Reading a Binder Against a Tetratricopeptide Repeat Protein, One Swap at a Time

The target is a tetratricopeptide repeat protein from Alphaproteobacteria, or perhaps one domain of it. Such repeats are built from paired helices and often serve as docking surfaces for other proteins.

Target sequence: MTTSISLTWLAESYAKLDQPDEERRCLAEAARVVEINEERVFEAELLRLRGDLLNAASNQSGAEQHYRQAIAVAERQSAKLFQLRASTSLARLWRDQGRRVEAYDLLAPIYNWFTEGFDAPVLKEAKALLDELA

The binder is a 65-residue minibinder with three helices.

Starting binder sequence: SFERLMKILRSIAEQFIGYGEKGKKASDKIFNTLKKAEKAGSFTKEDLITLADALEDAIDILESN

Predicted structure:
Amino acid sequence: MTTSISLTWLAESYAKLDQPDEERRCLAEAARVVEINEERVFEAELLRLRGDLLNAASNQSGAEQHYRQAIAVAERQSAKLFQLRASTSLARLWRDQGRRVEAYDLLAPIYNWFTEGFDAPVLKEAKALLDELA
Amino acid sequence: SFERLMKILRSIAEQFIGYGEKGKKASDKIFNTLKKAEKAGSFTKEDLITLADALEDAIDILESN
Repeated sequence: MTTSISLTWLAESYAKLDQPDEERRCLAEAARVVEINEERVFEAELLRLRGDLLNAASNQSGAEQHYRQAIAVAERQSAKLFQLRASTSLARLWRDQGRRVEAYDLLAPIYNWFTEGFDAPVLKEAKALLDELA
Repeated sequence: SFERLMKILRSIAEQFIGYGEKGKKASDKIFNTLKKAEKAGSFTKEDLITLADALEDAIDILESN
């Protein structure tokens, strides 16, 4: 499996070896990998939002299914902020159902992975919910 | 809130205009529903279901790439 970082390092090597055709190929592939990853993160956000719409339409089972899908997609992409955002949505649903311990146990480990960025809205929202659940 | 959800859904609809004929269909469904909800000042349950269906179409587009 090739990452965009690995392709960028390879392109730099080809540039040092004066192989411009190979450099261009590596950079084009890196851009393609970035586009694919962005689409998966966007998919995770759409799944979460569809969950919100289903919840607002009183379909809590469908909402949970979509929040779980959003979490899984974000996790596969190592997109920790989006994983936290989707987990916060699921934790809110479980809180509203009276499942406070499950909500806390889901959200706390994901929140505690972060060591910086605490001014970001997604981290503030997760913290506020954890404080409520504690 | 209603205003925040309206803003988010408009942004999504705008993005899917560029995803071919299927994307335009999903986008149109969102825009039309948002126009109705804006005049009413709230989302009906029917509106929410229609929007959820449009988002499923959008998700399917992304999954087939």

The site is mostly helical. Target residues Phe42, Leu46, Leu47, Leu49, Leu53 and Leu54 make it greasy, with Ala56 and Ala57 at one end. Charged Glu39, Arg40, Glu43 and Arg50 lie among them. The starting binder meets this surface with helices 1 and 3. Structures and outcomes alike are computed, not measured. Each design below modifies the running best, which at first is the starting binder.

1. How does predicted affinity change with the swap Tyr19Arg, in the loop after helix 1? Result: predicted affinity rises, and this design becomes the running best. The old tyrosine only grazes the target's Glu39, while the new arginine forms a salt bridge with it. The likely reason is charge: a positive side chain suits an acidic neighbor, and tyrosine has no charge to offer.

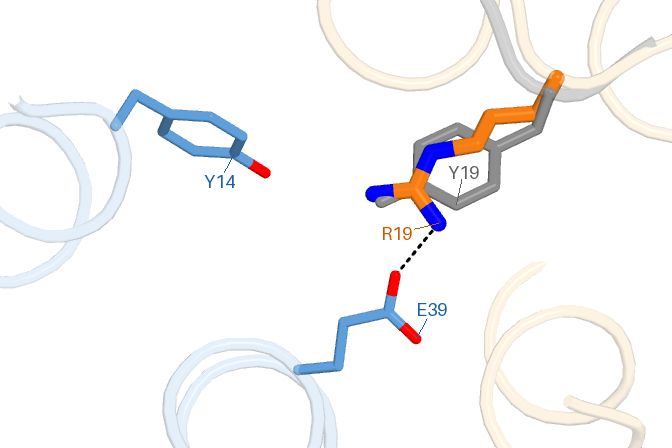
Tyr19Arg with the old side chain in gray, the new one in orange and target residues Tyr14 and Glu39 in blue. Only one of the repeated predictions is pictured each time, with dashes for its possible hydrogen bonds; only those that persist from model to model count as bonds in the text.

2. Do three swaps together, Phe16Lys on helix 1 with Glu56Asp and Ile59Val on helix 3, improve or worsen predicted binding? Result: they worsen it by a large margin, so the running best stays. Before the swaps, Phe16 covers target Phe42 and Leu46, Glu56 pairs with Arg50, and Ile59 sits against Leu46, Leu47 and Arg50. The model finds no trustworthy placement afterward. Putting a charged lysine over a greasy patch may contribute, but the three effects can't be separated.

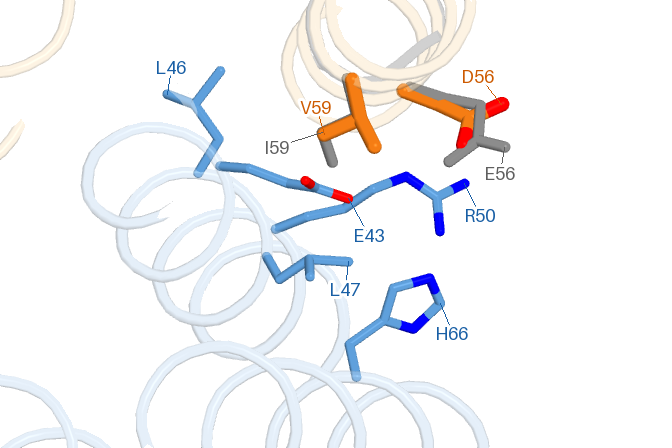
Ile59Val and Glu56Asp, with target residues Glu43, Leu46, Leu47, Arg50 and His66.

3. Is Leu62Ala, near the end of helix 3, an upgrade or a downgrade for predicted binding? Result: a steep downgrade, and it is not kept. Leu62 rests on the target's Phe42 and Glu43, while its backbone hydrogen-bonds to Arg40. The alanine version has no reliable modelled pose, so its contacts are unknown. Alanine is much smaller, and the loss of greasy surface beside Phe42 is a plausible cause.

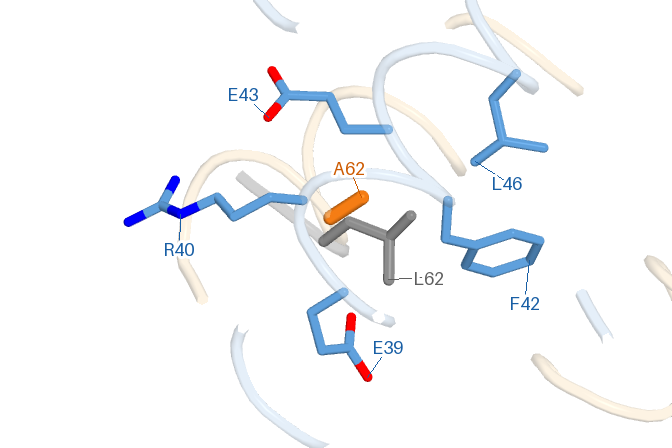
Leu62Ala, with target residues Glu39, Arg40, Phe42, Glu43 and Leu46.

4. What does Glu63Leu, one residue further along helix 3, do to predicted binding? Result: decline, and a large one; the running best is unchanged. The old glutamate lies against the target's Glu43, a neighbor of the same charge. Leucine removes that clash of charges yet still touches Glu43. It perhaps suffers from being a greasy side chain beside a charged one, though the contacts alone don't explain so large a drop.

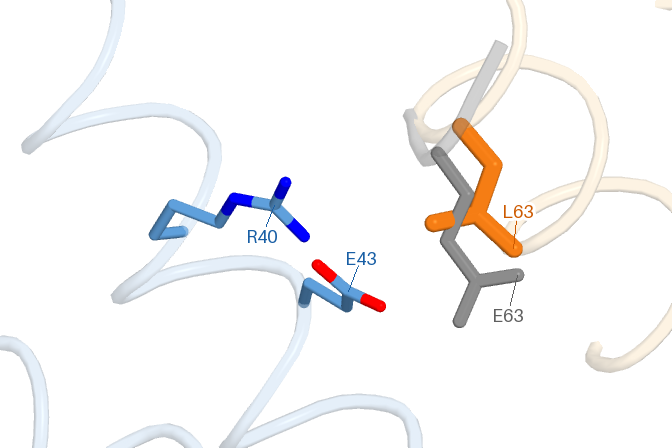
Glu63Leu, with target residues Arg40 and Glu43.

5. What happens to predicted affinity with Leu51Trp, in the middle of helix 3? Result: predicted affinity falls far, and the swap is dropped. Both the leucine and the tryptophan lie against the target's Leu53, so the listed contact survives. Tryptophan is far bulkier, and the likeliest trouble is fitting it into a space that held leucine.

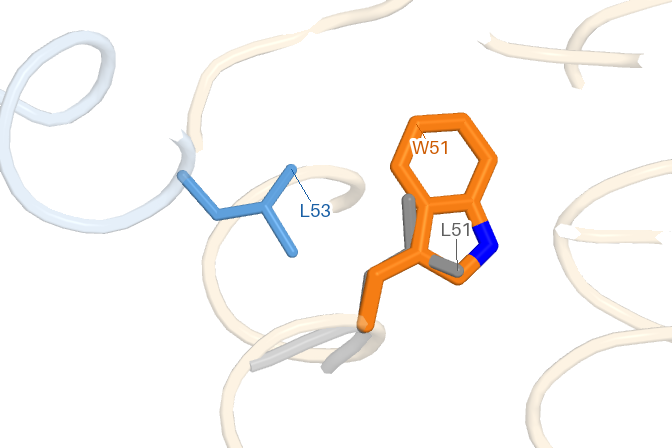
Leu51Trp, with target residue Leu53.

6. Does combining Leu5Phe on helix 1 with Ile59Val and Glu63Trp on helix 3 improve or worsen predicted binding? Result: it worsens it greatly, so the running best carries on. Leu5 starts at the fringe, just reaching target Leu49 and Leu53. Ile59 covers Leu46, Leu47 and Arg50, and Glu63 faces Glu43. No dependable pose emerges for the new trio. Two of the swaps add bulky aromatic rings, which may crowd the interface, but no single swap can be blamed.

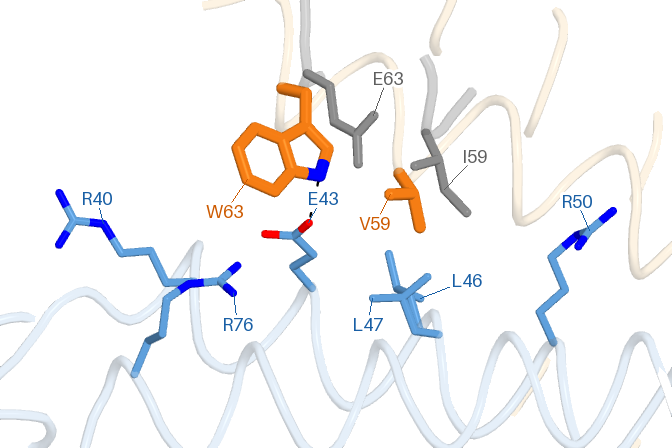
Ile59Val and Glu63Trp, with target residues Arg40, Glu43, Leu46, Leu47, Arg50 and Arg76.

7. Is the pair Ser11Gly, on helix 1, and Leu62Ala, on helix 3, an upgrade or a downgrade? Result: a large predicted downgrade, and neither swap is kept. Ser11 has no steady contact with the target, whereas Leu62 covers Phe42 and Glu43 and hydrogen-bonds to Arg40 through its backbone. Again the modelled pose can't be trusted. Leu62Ala alone already gives a similar result, so the lost leucine may well matter here too; glycine's share is unknown.

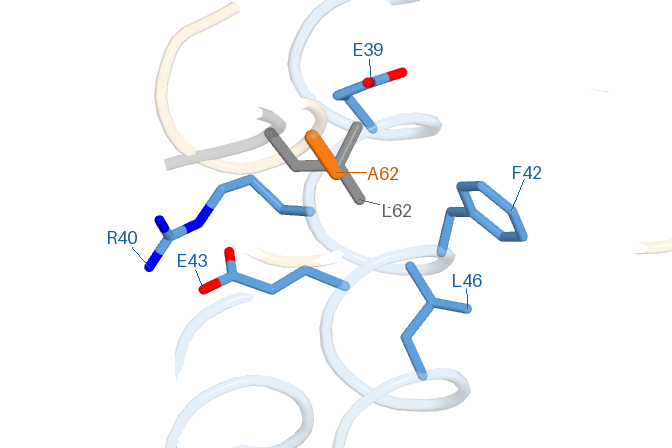
Leu62Ala, with target residues Glu39, Arg40, Phe42, Glu43 and Leu46.

8. What do Leu48Tyr and Glu63Arg, both on helix 3, do together? Result: improvement, by prediction, and the pair joins the running best. Leu48 sits on target Ala56 and Ala57; Tyr48 instead covers Leu53 and Ala56. At position 63, a glutamate facing Glu43 gives way to an arginine that forms a salt bridge with Glu43 and a hydrogen bond to Gln69. Replacing like charges with opposite ones is an appealing reason, but the two swaps are not tested apart.

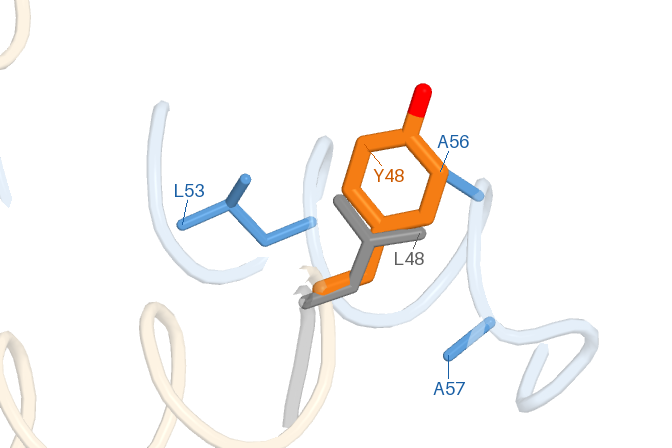
Leu48Tyr, with target residues Leu53, Ala56 and Ala57.

9. How does predicted affinity respond to Asn32Asp, on helix 2? Result: it holds about steady, and the running best is left as it was. Neither the asparagine nor the aspartate makes a steady contact with the target. A side chain this far from the interface probably has little direct say in binding, even when its charge changes.

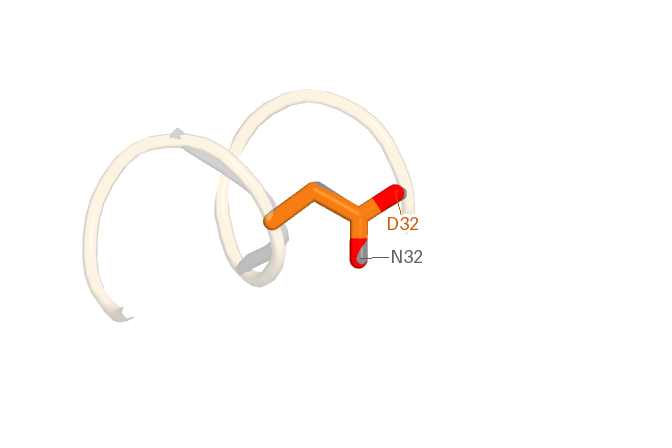
Asn32Asp, with no target residue close enough to be drawn.

10. Do Gln15Glu on helix 1 and Asp47Ser with Ala52Asn on helix 3 improve or worsen predicted binding? Result: together they worsen it greatly, and all three are dropped. Position 15 keeps its contact with target Phe42, and position 47 touches nothing steadily before or after. Asn52 even gains: it keeps the backbone hydrogen bond to Arg50, adds another hydrogen bond there, and reaches Arg50 and Leu53 as well as Leu54. The contacts therefore don't explain the fall.

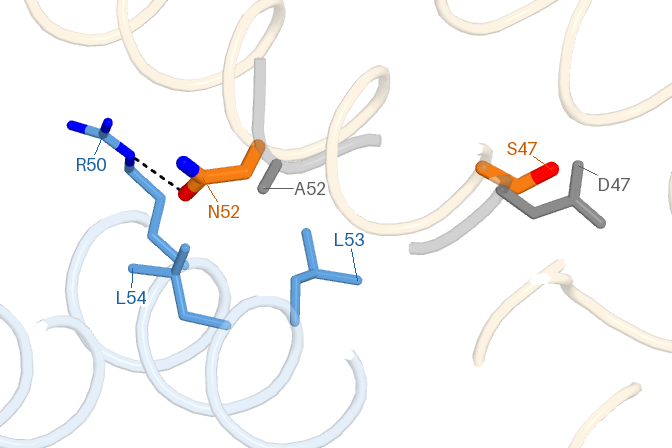
Ala52Asn and Asp47Ser, with target residues Arg50, Leu53 and Leu54.

11. Is the trio Phe16Met on helix 1, with Glu56Ala and Arg63Ala on helix 3, an upgrade or a downgrade? Result: neither; the model sees a sideways move, and the running best stands. On paper much is lost. Met16 only skims Phe42, Ala56 keeps touching Arg50 without the salt bridge, and Ala63 gives up its links to Glu43 and Gln69. The contacts leave this even result unexplained, a caution against reading every lost contact as lost affinity.

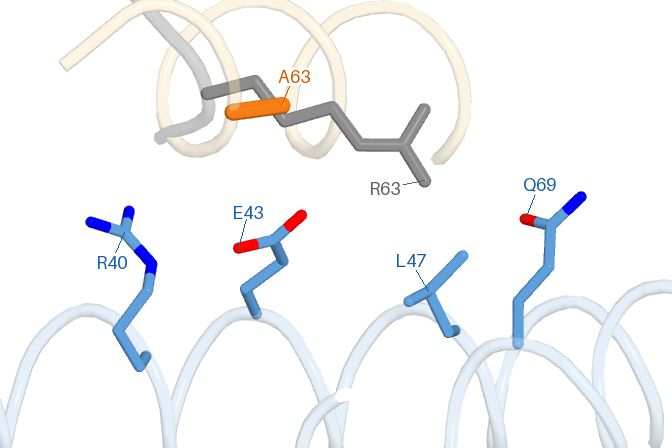
Arg63Ala, with target residues Arg40, Glu43, Leu47 and Gln69.

12. What does Arg63Gln do on its own? Result: decline, plainly but not drastically in the prediction, so arginine stays. Arg63 has a salt bridge with target Glu43 and a hydrogen bond to Gln69. Gln63 keeps only a hydrogen bond to Glu43, and the neighboring Leu62 loses its backbone hydrogen bond to Arg40. Glutamine is polar but uncharged, so a weaker pull on Glu43 is a reasonable explanation.

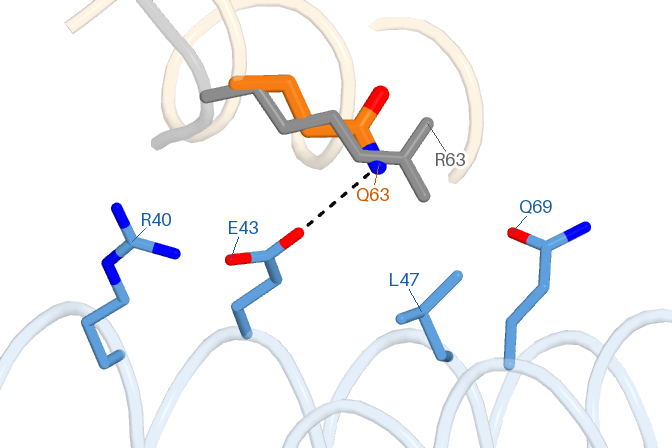
Arg63Gln, with target residues Arg40, Glu43, Leu47 and Gln69.

13. What change in predicted affinity follows from Leu5Ile on helix 1 plus Arg63Lys on helix 3? Result: a large fall, and the running best remains. Ile5 loses even the slight touch that Leu5 has with target Leu49 and Leu53. Lys63 stays against Glu43, but the salt bridge and the Gln69 hydrogen bond disappear, as does Leu62's backbone bond to Arg40. Lysine is also positive, so charge alone seems not to be enough here, though Leu5Ile may share the blame.

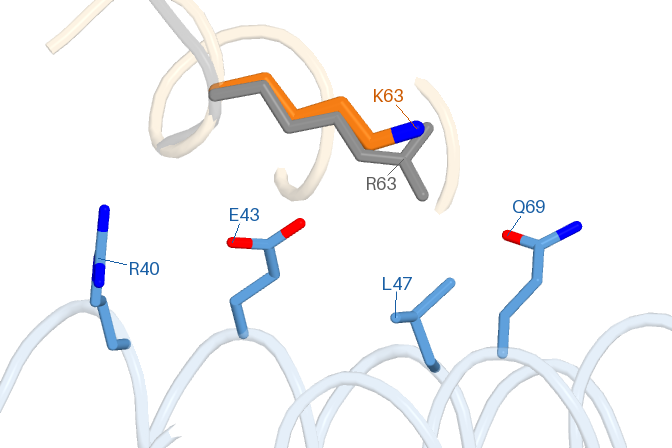
Arg63Lys, with target residues Arg40, Glu43, Leu47 and Gln69.

14. Do three helix 1 swaps, Lys7Ala, Ile8Thr and Gln15Arg, improve or worsen predicted binding? Result: they improve it, and all three enter the running best. Position 7 has no steady contact in either version, and position 8 brushes target Leu49 in both. Gln15 and Arg15 alike lie against Phe42. Since the listed contacts at these positions hardly move, they don't reveal the source of the gain or which swap supplies it.

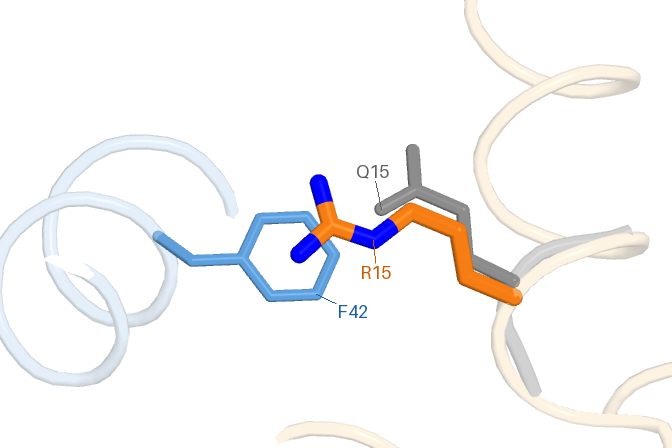
Gln15Arg, with target residue Phe42.

15. Is Asp28Glu, on helix 2, an upgrade or a downgrade? Result: neither; predicted binding is about the same, and the running best is kept. Neither side chain has a steady contact with the target. The swap also preserves the negative charge and merely lengthens the side chain, so a flat result is unsurprising.

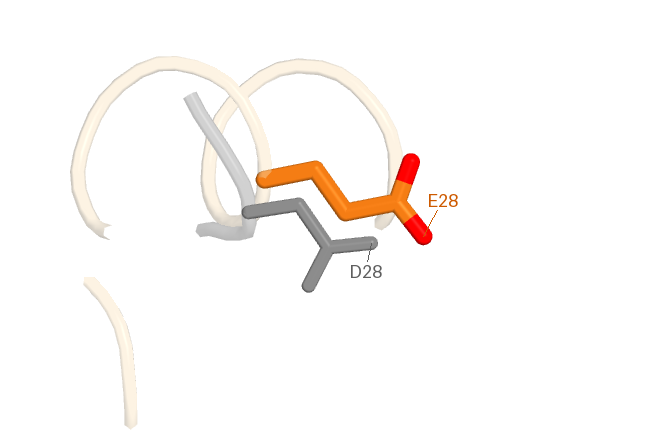
Asp28Glu, with no target residue close enough to be drawn.

16. What is the effect of Thr8Tyr and Leu9Phe on helix 1 with Arg63Val on helix 3? Result: decline, a large one by prediction, and none is carried forward. Helix 1 actually gains: Tyr8 hydrogen-bonds to target Glu45 and covers Leu49, while Phe9 covers Leu49 and Leu53. Val63 touches Glu43 but loses the salt bridge and the bond to Gln69. Elsewhere, binder Ile49 picks up Ala57, and Ala52 trades Leu54 for Leu53. Losing the charge at 63 may outweigh the added contacts, but the swaps are not separated.

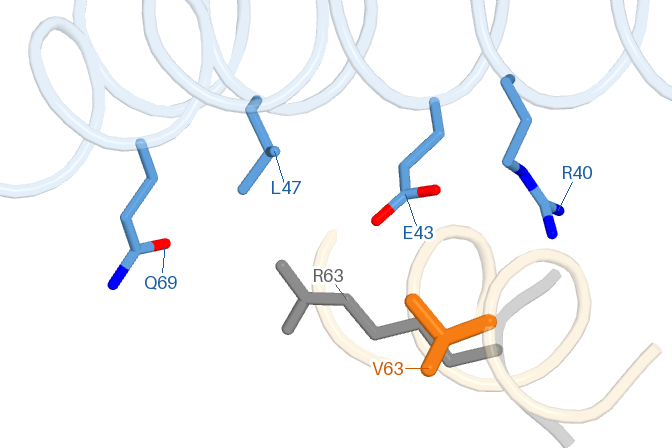
Arg63Val, with target residues Arg40, Glu43, Leu47 and Gln69.

17. How does predicted affinity change with Leu5Thr on helix 1 plus Lys45Arg and Ala52Ser on helix 3? Result: it holds about steady, so the running best is not replaced. Thr5 drops a marginal touch on target Leu49 and Leu53. Arg45 stays on Ala57 and adds a hydrogen bond to its backbone; Ser52 adds a hydrogen bond to Arg50 while keeping its older contacts. Tyr48 also reaches Ala57. Extra polar contacts evidently need not raise the prediction, perhaps because small gains and losses cancel.

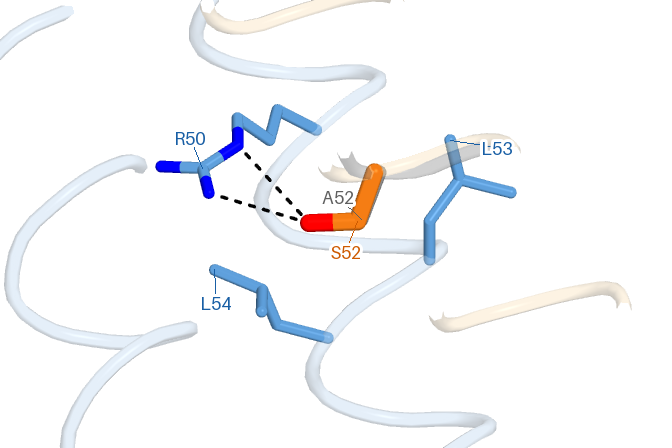
Ala52Ser, with target residues Arg50, Leu53 and Leu54.

18. Does pairing Ala58Ile with Leu62Ala, both on helix 3, improve or worsen predicted binding? Result: neither; it looks about neutral, and the running best stays. Ala62 gives up Phe42, Glu43 and the backbone bond to Arg40, keeping only faint touches on Glu39 and Leu46. Meanwhile Ile58 settles on Leu46, and Tyr48 gains Ala57, though Phe16 loses Leu46. The larger, greasy isoleucine may make up for some of the missing leucine.

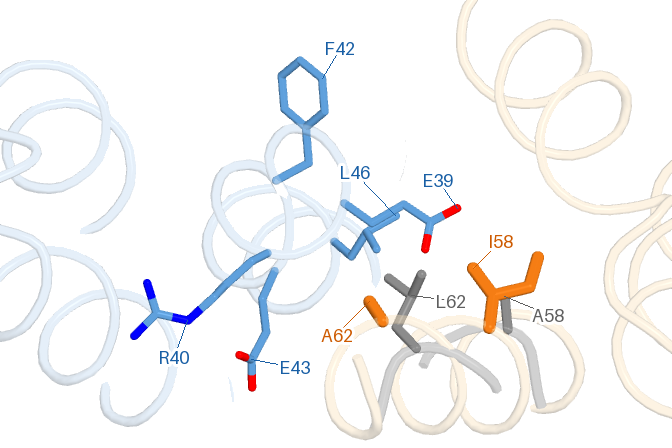
Leu62Ala and Ala58Ile, with target residues Glu39, Arg40, Phe42, Glu43 and Leu46.

19. Is the pair Arg15Met on helix 1 and Leu51Ala on helix 3 an upgrade or a downgrade? Result: a large predicted downgrade, and the running best is unchanged. Met15 still lies on target Phe42 and Ala51 still meets Leu53. Leu5 and Ala52 gain Leu53, while Ile59 loses Arg50. Alanine offers less surface than leucine, which may matter, but the contacts don't account for the size of the fall or divide it between the swaps.

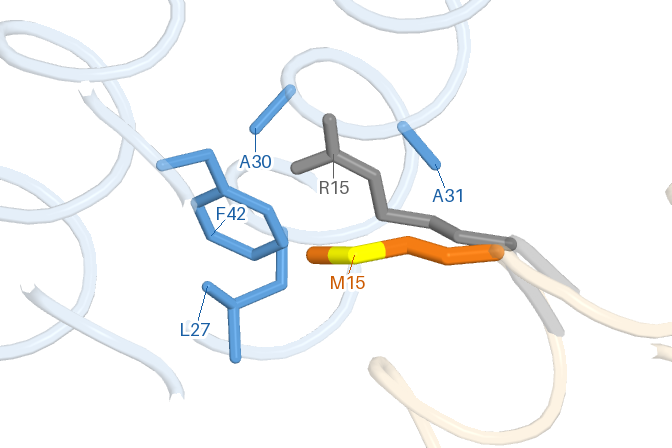
Arg15Met, with target residues Leu27, Ala30, Ala31 and Phe42.

The overall best is the design from paragraph 14, which carries Tyr19Arg, Leu48Tyr, Glu63Arg, Lys7Ala, Ile8Thr and Gln15Arg. Its predicted binding is far better than the start's, and its modelled interface is confident.

Final binder sequence: SFERLMATLRSIAERFIGRGEKGKKASDKIFNTLKKAEKAGSFTKEDYITLADALEDAIDILRSN

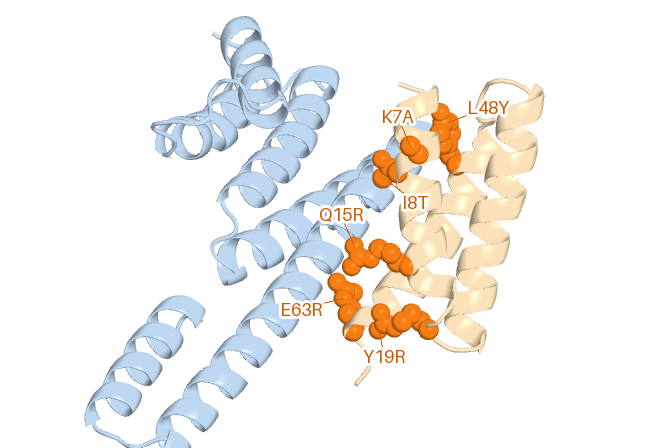
The whole final complex, with the target in pale blue, the binder in pale orange and the side chains that differ from the start as orange spheres.

What does this target want from a binder? The predictions favor a greasy core framed by well-placed charges. On helix 3, Leu51 seems to need its medium size: tryptophan fails alone, and alanine fails in a pair. Leu62 is worth keeping beside Phe42, although its loss is tolerated when Ala58Ile comes with it. Ile12, Leu55 and Ile59 also cover the greasy surface; valine at 59 appears only in failing groups, so its own effect is uncertain.

At the edges, arginine at 19 suits Glu39, the clearest single gain. Arginine at 63 suits Glu43 and Gln69; glutamine there is worse alone, while leucine fails in place of the original glutamate. Lysine, valine and tryptophan fail only in company, and alanine breaks even in a trio, so arginine is favored rather than proven essential. Tyrosine at 48 and arginine at 15 belong to successful groups, without separate proof.

The predictions advise against oversized side chains at 51, greasy ones facing Glu43, and trusting a contact tally by itself. The two helix 2 swaps, at 28 and 32, change little, so effort is better spent on helices 1 and 3 and the loop at 19.